The target is a tetratricopeptide repeat protein from Streptomyces.

Target sequence: MHHRGQLGDVASALAALRDLLEVQQVDDPEGLDTFATRAPIADWTGREGDPAQAVALLGPLLVDRLRVIGPEHPHTLGTRMDLARWRTAAGEPARAATELTELLADAEELLGLDHPALPVTRAALAGALKKLRHR

Starting antibody Fv, with heavy (HC) and light (LC) chains each numbered sequentially: VH: QVQLVQSGAEVKKPGASVKVSCKASGYTFTKYQMHWVRQAPGQGLEWMGRIGPKFGKTKYAPRLQDRVTMTRDTSTSTVYMELSSLRSEDTAVYYCARDLGALSYGLDYWGQGTTVTVSS VL: DVVMTQSPLSLPVTLGQPASISCKSSQSLLADDGKNALNWFQQRPGQSPRRLIYENDKRDSGVPDRFSGSGSGTDFTLKISRVEAEDVGVYYCMQGKTSVATFGQGTRLEIK

Modelled complex:
């Protein structure tokens, strides 16, 4: 499902994911596979140069994942990370920094101080804070 | 003004359990982990463990993990430490201390301490 | 567990003179953000511990500037440039890098 590839391959993969999502929305709009399709659509949308639209897609996905699989689930934590990263790219670094600070605290509690996700989260927070200083 | 107010002194017999409370105020309780540290008479500080306030996840010192239980009540902003199967070596002052978490290098505010005496 | 070793364990000092306390860790305390996860605490007689220094070299609010921390990795030092009477107490280092926090044994500072 995820595309690793070149520019042409990305557009093709995104179209296929959108086609799959249309079917999934009819069959099981709150299914885990449906959520798993919405995530790469948002990621590729941001990579294609539309971080504001990535944020617009990830916000509702986060709400749905919080409701269906809960705040402790790794996919929910991943969506929070992705949303904050795209907020930074979309020109909302203050909001991203707030969200990443909360995510870092939650991830430490849930995963432990020495879990590899913590350095990744700290790097994202540093990126958001750097953008705040240059605004 | 951050405050950590602990429950009063306890005297226990060997084999009993003790439960010490730590009530937090002056900050957003769910943003900080709470640690417990004890100090036997004339001795240094011994880290016992920590609890996250939001999800209740714990990590205990390996030496104590069979006997210690930490819990919290978010509605009262209170953390509890229970130590079971008490021995005379558990005679100590027990402190709670606040930690900001993954960005923190720890324990910026401390409770007043709770003396627990285990006497045969 | 990360072992924290302090020296000296007893430190008699003349008023007005400098004092230096060493803390060594069995593992590097340098975190992925370039900061050292090392704290210093002071415990005056009969009181709860008080944090003096965090991130190895940053003073907490209200801590006099005669206190300073230095070092990196595995070797750390707390310095008091001019010891005053109120500095009497026990000083502890603590590592906060791993999920099991550990303290040094403590250094008792006394006025001789």
């Amino acid at each position: 499902m995820h595309h690793r590839g070149q520019l042409g391959d990305v557009a093709s993969a995104l179209a296929a994911l959108r086609d799959l999502l249309e079917v999934q929305q009819v069959d099981d709009p709150e299914g885990l596979d449906t959520f798993a399709t919405r995530a790469p659509i948002a990621d590729w949308t941001g990579r294609e140069g539309d971080p504001a639209q990535a944020v617009a897609l990830l916000g509702p996905l986060l709400v749905d994942r919080l409701r269906v699989i809960g705040p402790e689930h790794p996919h929910t934590l991943g969506t929070r990370m992705d949303l904050a990263r795209w907020r930074t790219a979309a020109g909302e670094p203050a909001r991203a920094a707030t969200e990443l600070t909360e995510l870092l605290a939650d991830a430490e509690e849930l995963l432990g101080l020495d879990h590899p996700a913590l350095p990744v989260t700290r790097a994202a927070l540093a990126g958001a804070l750097k953008k705040l200083r240059h605004r | 003004q951050v405050q950590l107010v602990q429950s009063g002194a306890e005297v226990k017999k060997p084999g009993a359990s003790v439960k010490v409370s730590c009530k937090a105020s002056g900050y957003t309780f769910t943003k900080y982990q709470m640690h417990w540290v004890r100090q036997a008479p004339g001795q240094g500080l011994e880290w016992m463990g920590r609890i996250g306030p939001k999800f209740g996840k714990t990590k205990y010192a390996p030496r104590l993990q069979d006997r210690v239980t930490m819990t919290r009540d978010t509605s009262t902003s209170t953390v509890y430490m229970e130590l079971s199967s008490l021995r005379s070596e558990d005679t100590a002052v027990y402190y709670c201390a606040r930690d900001l978490g993954a960005l923190s290098y720890g324990l910026d505010y401390w409770g007043q301490g709770t003396t627990v005496t285990v006497s045969s | 567990d990360v072992v924290m070793t302090q020296s000296p364990l007893s430190l008699p000092v003349t008023l007005g003179q400098p004092a230096s306390i060493s803390c060594k860790s069995s593992q590097s305390l340098l975190a992925d953000d370039g900061k050292n996860a090392l704290n210093w605490f002071q415990q005056r007689p009969g009181q709860s511990p008080r944090r003096l220094i965090y991130e190895n070299d940053k003073r907490d609010s209200g801590v006099p500037d005669r206190f300073s921390g230095s070092g990196s990795g595995t070797d750390f030092t707390l310095k008091i440039s001019r010891v005053e009477a109120e500095d009497v107490g026990v000083y502890y280092c603590m590592q906060g890098k791993t999920s099991v926090a550990t303290f040094g044994q403590g250094t008792r500072l006394e006025i001789k």

Every structure and binding outcome here is predicted by computation, not measured.

## Variant 1: LC T98->A

LC T98, in CDR-L3, only brushes target L113. Does LC T98->A strengthen, weaken or preserve binding?

Prediction: Weakens it, by this estimate. The variant cannot be placed reliably on the target, and so faint a contact doesn't explain why. The starting design remains the baseline, the best so far and the one each new variant is made from.

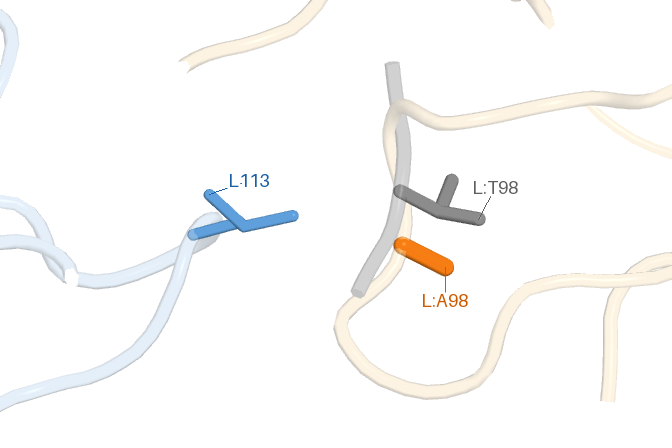
LC T98->A beside target L113, with the old side chain gray, the new one orange and the target blue. Throughout, dashed lines are the polar contacts of just the one model drawn; the description keeps to bonds found in a majority of the models.

## Variant 2: LC D32->R

LC D32, in CDR-L1, rests against target P119 and forms a salt bridge with target R122. Would dropping LC D32->R from the panel mean missing a better binder?

Prediction: No, expected binding declines sharply, and no dependable pose emerges. The likely cause is charge reversal, which replaces a salt bridge with two arginines that repel each other.

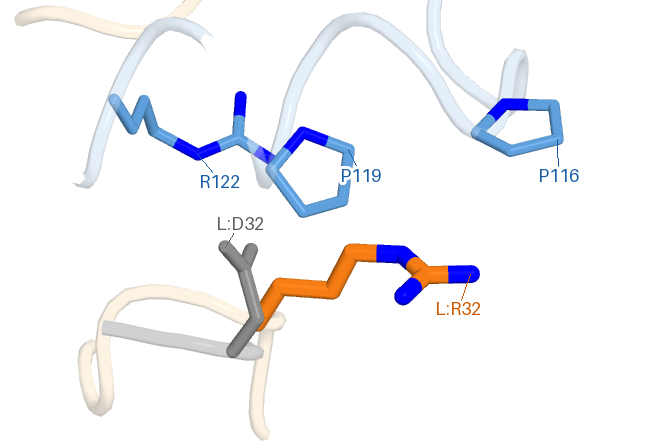
LC D32->R laid onto the baseline pose, with target P116, P119 and R122.

## Variant 3: HC P53->I

HC P53, in CDR-H2, grazes target E109. Does HC P53->I affect how the antibody binds?

Prediction: It seems to: modelled binding improves, and the mutation joins the baseline. Isoleucine also just grazes target E109, while HC A102 stops packing against target E108, so the contacts don't explain the gain. Removing proline's backbone constraint may let the loop settle better.

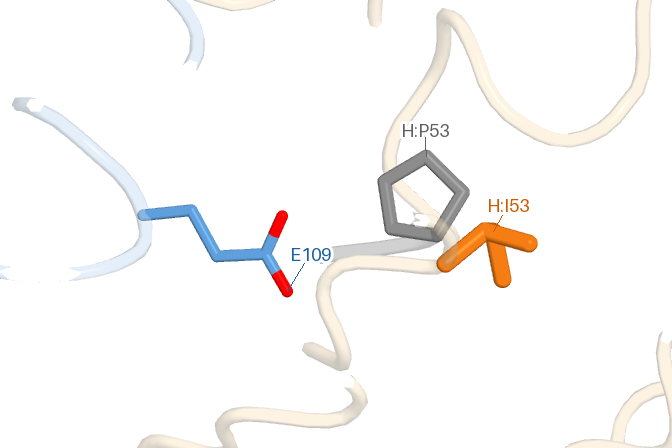
HC P53->I beside target E109.

## Variant 4: LC K97->Y

LC K97, in CDR-L3, makes only glancing contact with target L113. Does binding rise after LC K97->Y?

Prediction: No, it is expected to fall, and the baseline stays. Tyrosine gains no more contact with target L113 than lysine had. Losing a positive charge near an acidic surface may matter, but the contacts offer no clear cause.

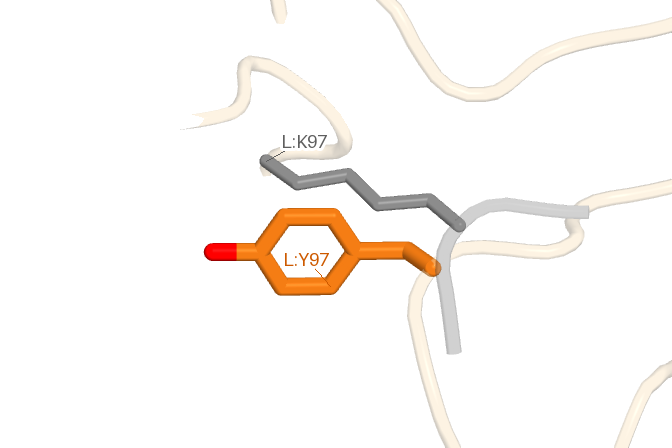
LC K97->Y, with no target residue close enough to draw.

## Variant 5: HC G52->Y

HC G52, in CDR-H2, has no side chain and scarcely reaches target E109. Is HC G52->Y likely to strengthen, weaken or preserve binding?

Prediction: Strengthen it, by this estimate, so the baseline now carries HC Y52 and I53. The tyrosine lies against target E108 and E109 and hydrogen bonds to the former. Elsewhere, HC R50 gains a salt bridge with target E108, and LC D33 meets target R122. The ring probably helps by filling space and offering a polar partner to the helix.

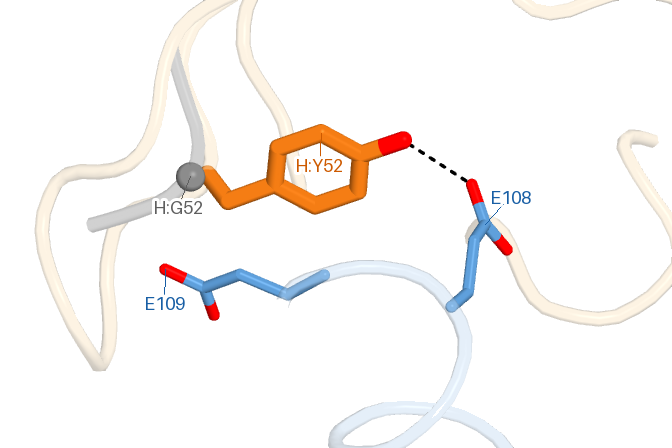
HC G52->Y with target E108 and E109.

## Variant 6: Four HC mutations

This variant combines HC Y52->G, I53->A, D99->I and L107->M. Of the old residues, only HC Y52 contacts the target steadily, at E108 and E109. Would skipping this set mean missing a better binder?

Prediction: No, computed binding declines steeply, with no reliable pose. The set undoes both earlier gains and alters two CDR-H3 residues, so the blame can't be assigned to one mutation.

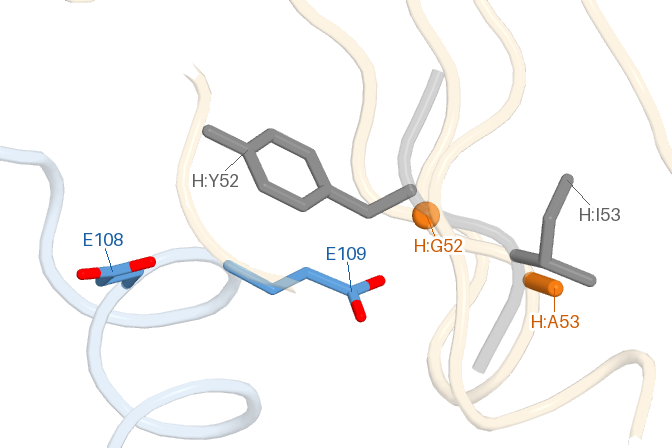
HC Y52->G and I53->A with target E108 and E109.

## Variant 7: LC S99->N

LC S99, in CDR-L3, lightly touches target L113. Does LC S99->N make a difference to binding?

Prediction: It seems to: modelled binding weakens greatly, and the baseline holds. Asparagine packs against target L113, but the heavy chain's contacts rearrange. HC Q33, R50 and Y52 all lose their polar bonds to target E108. New salt bridges join HC K31 to target E102 and HC R50 to target E109, and HC Y52 bonds to the backbone of target D106. These apparently fail to make up for the lost network.

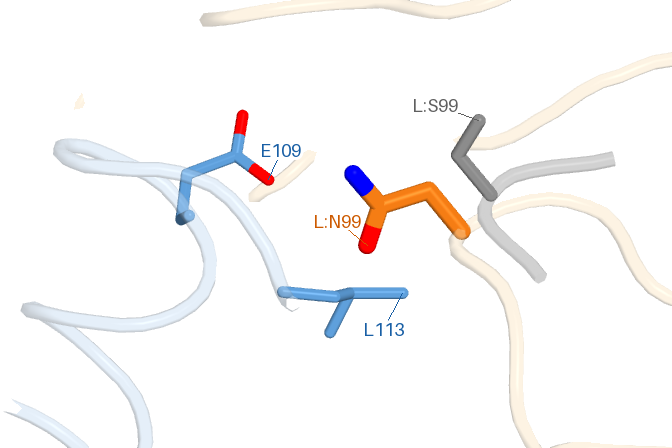
LC S99->N with target E109 and L113, the baseline binder laid onto the new pose.

## Variant 8: Three HC mutations and LC S99->D

Here HC Y52->G, G56->H and L107->I accompany LC S99->D. In the baseline, HC Y52 engages target E108 and E109, HC G56 makes a backbone hydrogen bond to target E109, HC L107 has no steady contact, and LC S99 brushes target L113. Does binding rise after these mutations?

Prediction: Yes, computed binding rises, and all four enter the baseline alongside HC I53.

LC D99 sits against target G112 and hydrogen bonds to the backbone of target L113, despite the like charge of nearby target D114. HC H56 keeps the backbone bond, HC I107 still has no steady contact, and HC G52 only grazes target E109. HC Q33 and R50 give up their bonds to target E108, while target E109 gains packing from HC Q33 and a backbone bond from HC K54.

The new hold on the target loop and the closer grip on target E109 may outweigh losing the tyrosine, though no single mutation can take the credit.

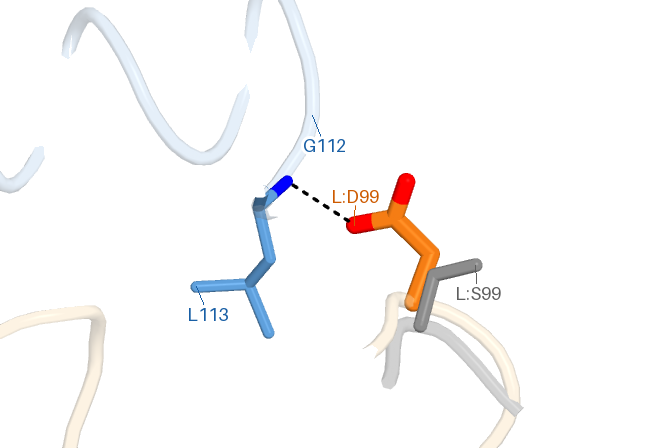
LC S99->D with target G112 and L113.

## Variant 9: Three HC mutations and LC D99->S

The mutations are HC K31->L, F55->Y and Y105->T, plus LC D99->S. HC F55 nestles among target P71, E72, D106, E109 and L110, and LC D99 holds target G112 and L113. HC K31 skims target E102 and A105, and HC Y105 skims target R122. Does the set strengthen, weaken or preserve binding?

Prediction: Weakens it greatly, by this estimate. HC Y55 gains a hydrogen bond to target D106 but loses target P71. LC S99 lacks the bond to target L113, and HC L31 and T105 make little or no contact. The salt bridge from LC D32 to target R122 also goes, as do the contacts of HC Q33 and K54 with target E109. Several of these losses probably add up.

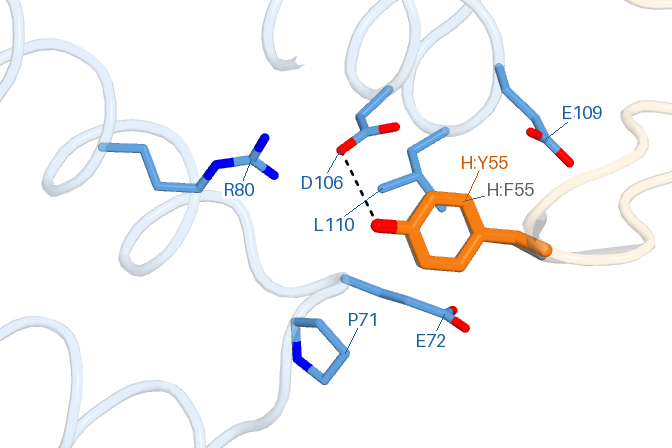
HC F55->Y with target P71, E72, R80, D106, E109 and L110.

## Variant 10: HC F55->I

The ring of HC F55, in CDR-H2, spans a target loop (P71, E72) and helix (D106, E109, L110). Would leaving out HC F55->I mean missing a better binder?

Prediction: No, expected binding drops steeply, and no trustworthy pose is found. Isoleucine is hydrophobic too, but its shorter, branched side chain probably can't cover what a flat ring does.

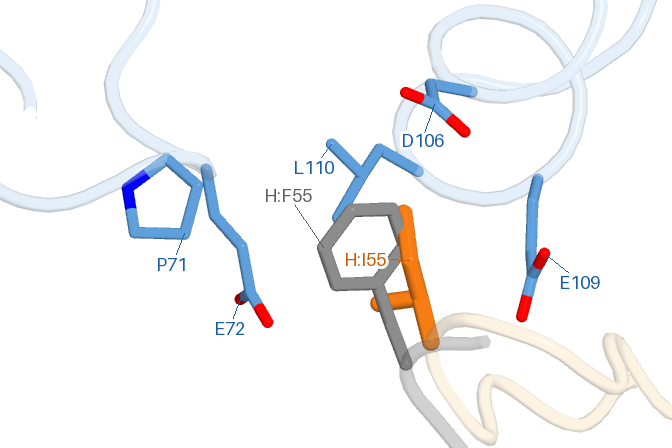
HC F55->I with target P71, E72, D106, E109 and L110.

## Variant 11: Charged residues in CDR-H3 and CDR-L3

This variant pairs HC G101->R and L103->D with LC K97->R and D99->E. HC G101 just reaches target E108, HC L103 grazes target T101, and LC K97 brushes target L113 and D114. LC D99 bonds to the backbone of target L113. Do these mutations affect binding?

Prediction: They seem to: modelled binding is much weaker. Yet LC R97 gains a salt bridge with target D114, and LC E99 keeps the backbone bond while packing against target G112 and L113. HC R101 and D103 make only faint contacts, and HC K54 loses its backbone bond to target E109. Placing HC D103's charge beside hydrophobic target L104 may be costly, but that mutation isn't tested alone.

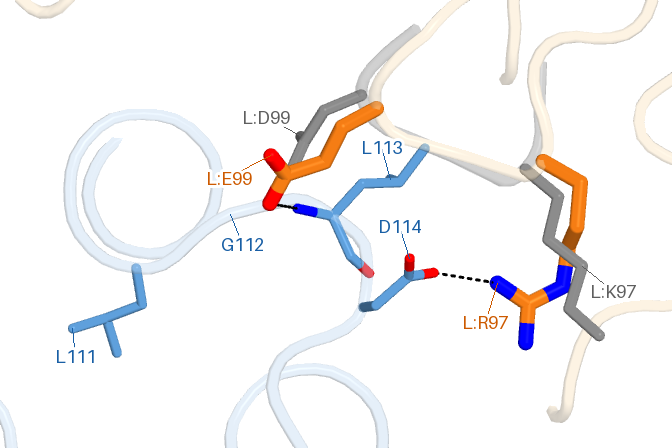
LC D99->E and K97->R with target L111, G112, L113 and D114.

## Variant 12: HC F55->L

In the unchanged baseline, HC F55 touches both the target's P71–E72 loop and its neighboring helix. Does binding rise after HC F55->L?

Prediction: No, it is expected to fall a long way. Leucine keeps the helix contacts at target D106, E109 and L110 but loses target P71 and E72. The pose shifts, and HC Q33 and K54 let go of target E109. This suggests that the position needs to reach loop and helix together.

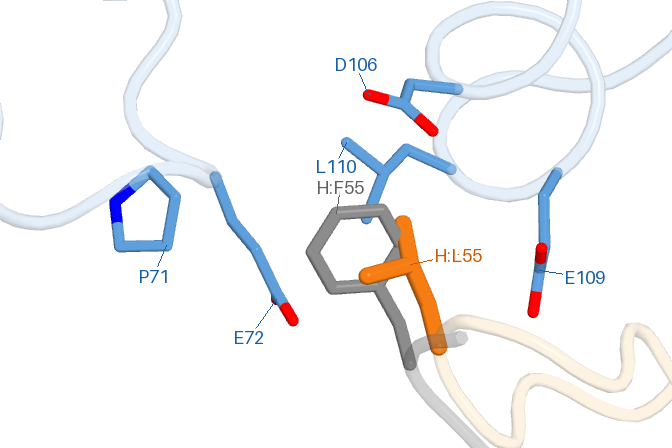
HC F55->L with target P71, E72, D106, E109 and L110.

## Variant 13: CDR-H2, CDR-H3 and CDR-L3 together

Here HC F55->H, K57->R and L103->Y come with LC D99->S. Like HC F55, HC K57 links the target's loop and helix, forming a salt bridge with E72 and lying along E109 and L110. HC L103 grazes target T101, and LC D99 holds target G112 and L113. Is binding strengthened, weakened or preserved?

Prediction: Greatly weakened, by this estimate, with no reliable pose. The smaller, more polar histidine is a plausible cause, given the other HC F55 results, but any of the four could contribute.

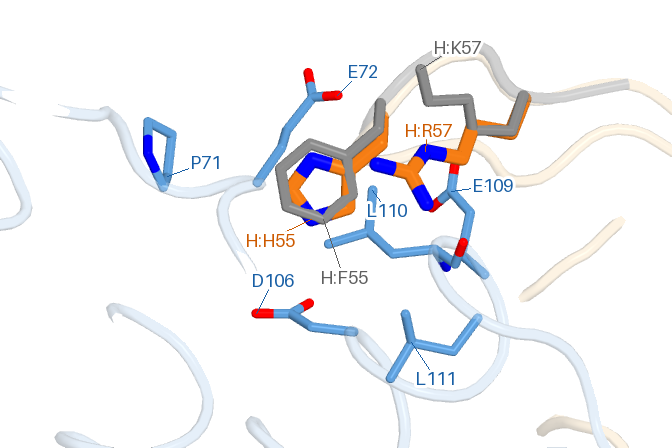
HC F55->H and K57->R laid onto the baseline pose, with target P71, E72, D106, E109, L110 and L111.

## Variant 14: CDR-H2 and CDR-L1 together

This set is HC G52->V and F55->L with LC D32->P and D33->K. HC G52 skims target E109, and HC F55 spans the target's loop and helix. Both LC aspartates lie against target R122, with LC D32 forming a salt bridge. Would dropping the set mean missing a better binder?

Prediction: No, computed binding declines sharply, and the antibody can't be placed with confidence. HC F55->L is already damaging alone, and removing both acids beside target R122 probably adds to the cost.

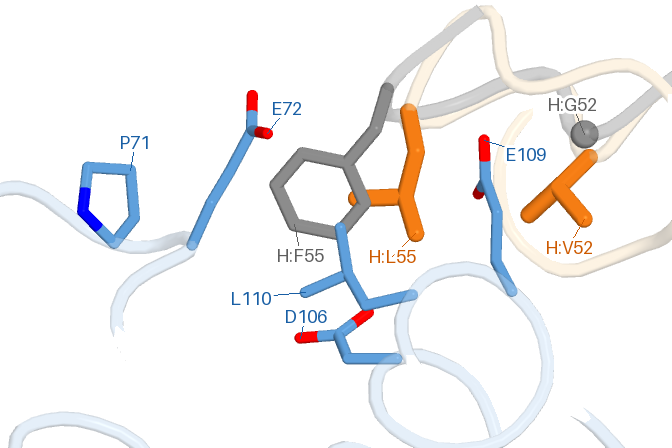
HC F55->L and G52->V laid onto the baseline pose, with target P71, E72, D106, E109 and L110.

## Variant 15: HC A102->D

HC A102, in CDR-H3, tucks against target L104 and makes a backbone hydrogen bond to target E108. Does HC A102->D change how the antibody binds?

Prediction: It seems to: modelled binding weakens, so the baseline stays. Aspartate only brushes those two residues, and HC K54 loses its backbone bond to target E109. A carboxylate is probably a poor match for a spot between a leucine and a glutamate.

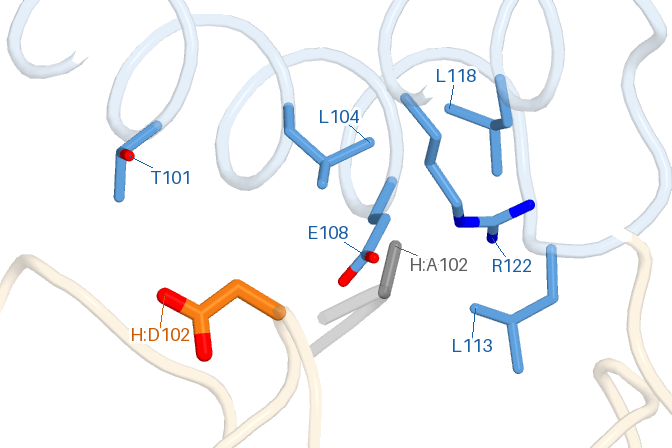
HC A102->D with target T101, L104, E108, L113, L118 and R122.

## The best design

Variant 8 is the best overall and is predicted to bind far better than the start, with a confidently modelled interface. It carries HC P53->I, G56->H and L107->I and LC S99->D, with HC position 52 back to glycine.

Final sequence: VH: QVQLVQSGAEVKKPGASVKVSCKASGYTFTKYQMHWVRQAPGQGLEWMGRIGIKFHKTKYAPRLQDRVTMTRDTSTSTVYMELSSLRSEDTAVYYCARDLGALSYGIDYWGQGTTVTVSS VL: DVVMTQSPLSLPVTLGQPASISCKSSQSLLADDGKNALNWFQQRPGQSPRRLIYENDKRDSGVPDRFSGSGSGTDFTLKISRVEAEDVGVYYCMQGKTDVATFGQGTRLEIK

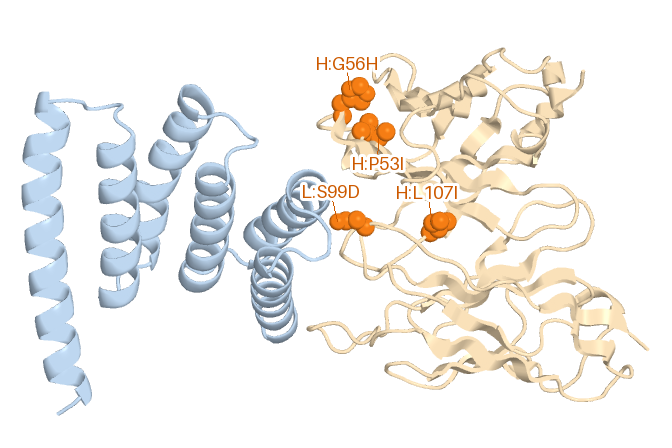
The final complex, with the target pale blue, the binder pale orange and side chains that differ from the start as orange spheres.

## What this target wants

The predictions favor a binder whose CDR-H2 wraps around target E109, with backbone hydrogen bonds from HC positions 54 to 57. Phenylalanine suits HC 55, where it spans the target's loop and helix, and lysines at HC 54 and 57 pair with target D106 and E72. Isoleucine is preferred to proline at HC 53.

Around that core, they favor a small, nonpolar HC A102 against target L104 and an acidic LC D32 facing target R122. LC D99 adds a bond to the backbone of target L113, though its benefit appears only alongside other mutations.

They disfavor leucine or isoleucine at HC 55, aspartate at HC 102 and arginine at LC 32. Even faint contacts in CDR-L3 deserve care, since LC K97->Y, T98->A and S99->N each weaken predicted binding.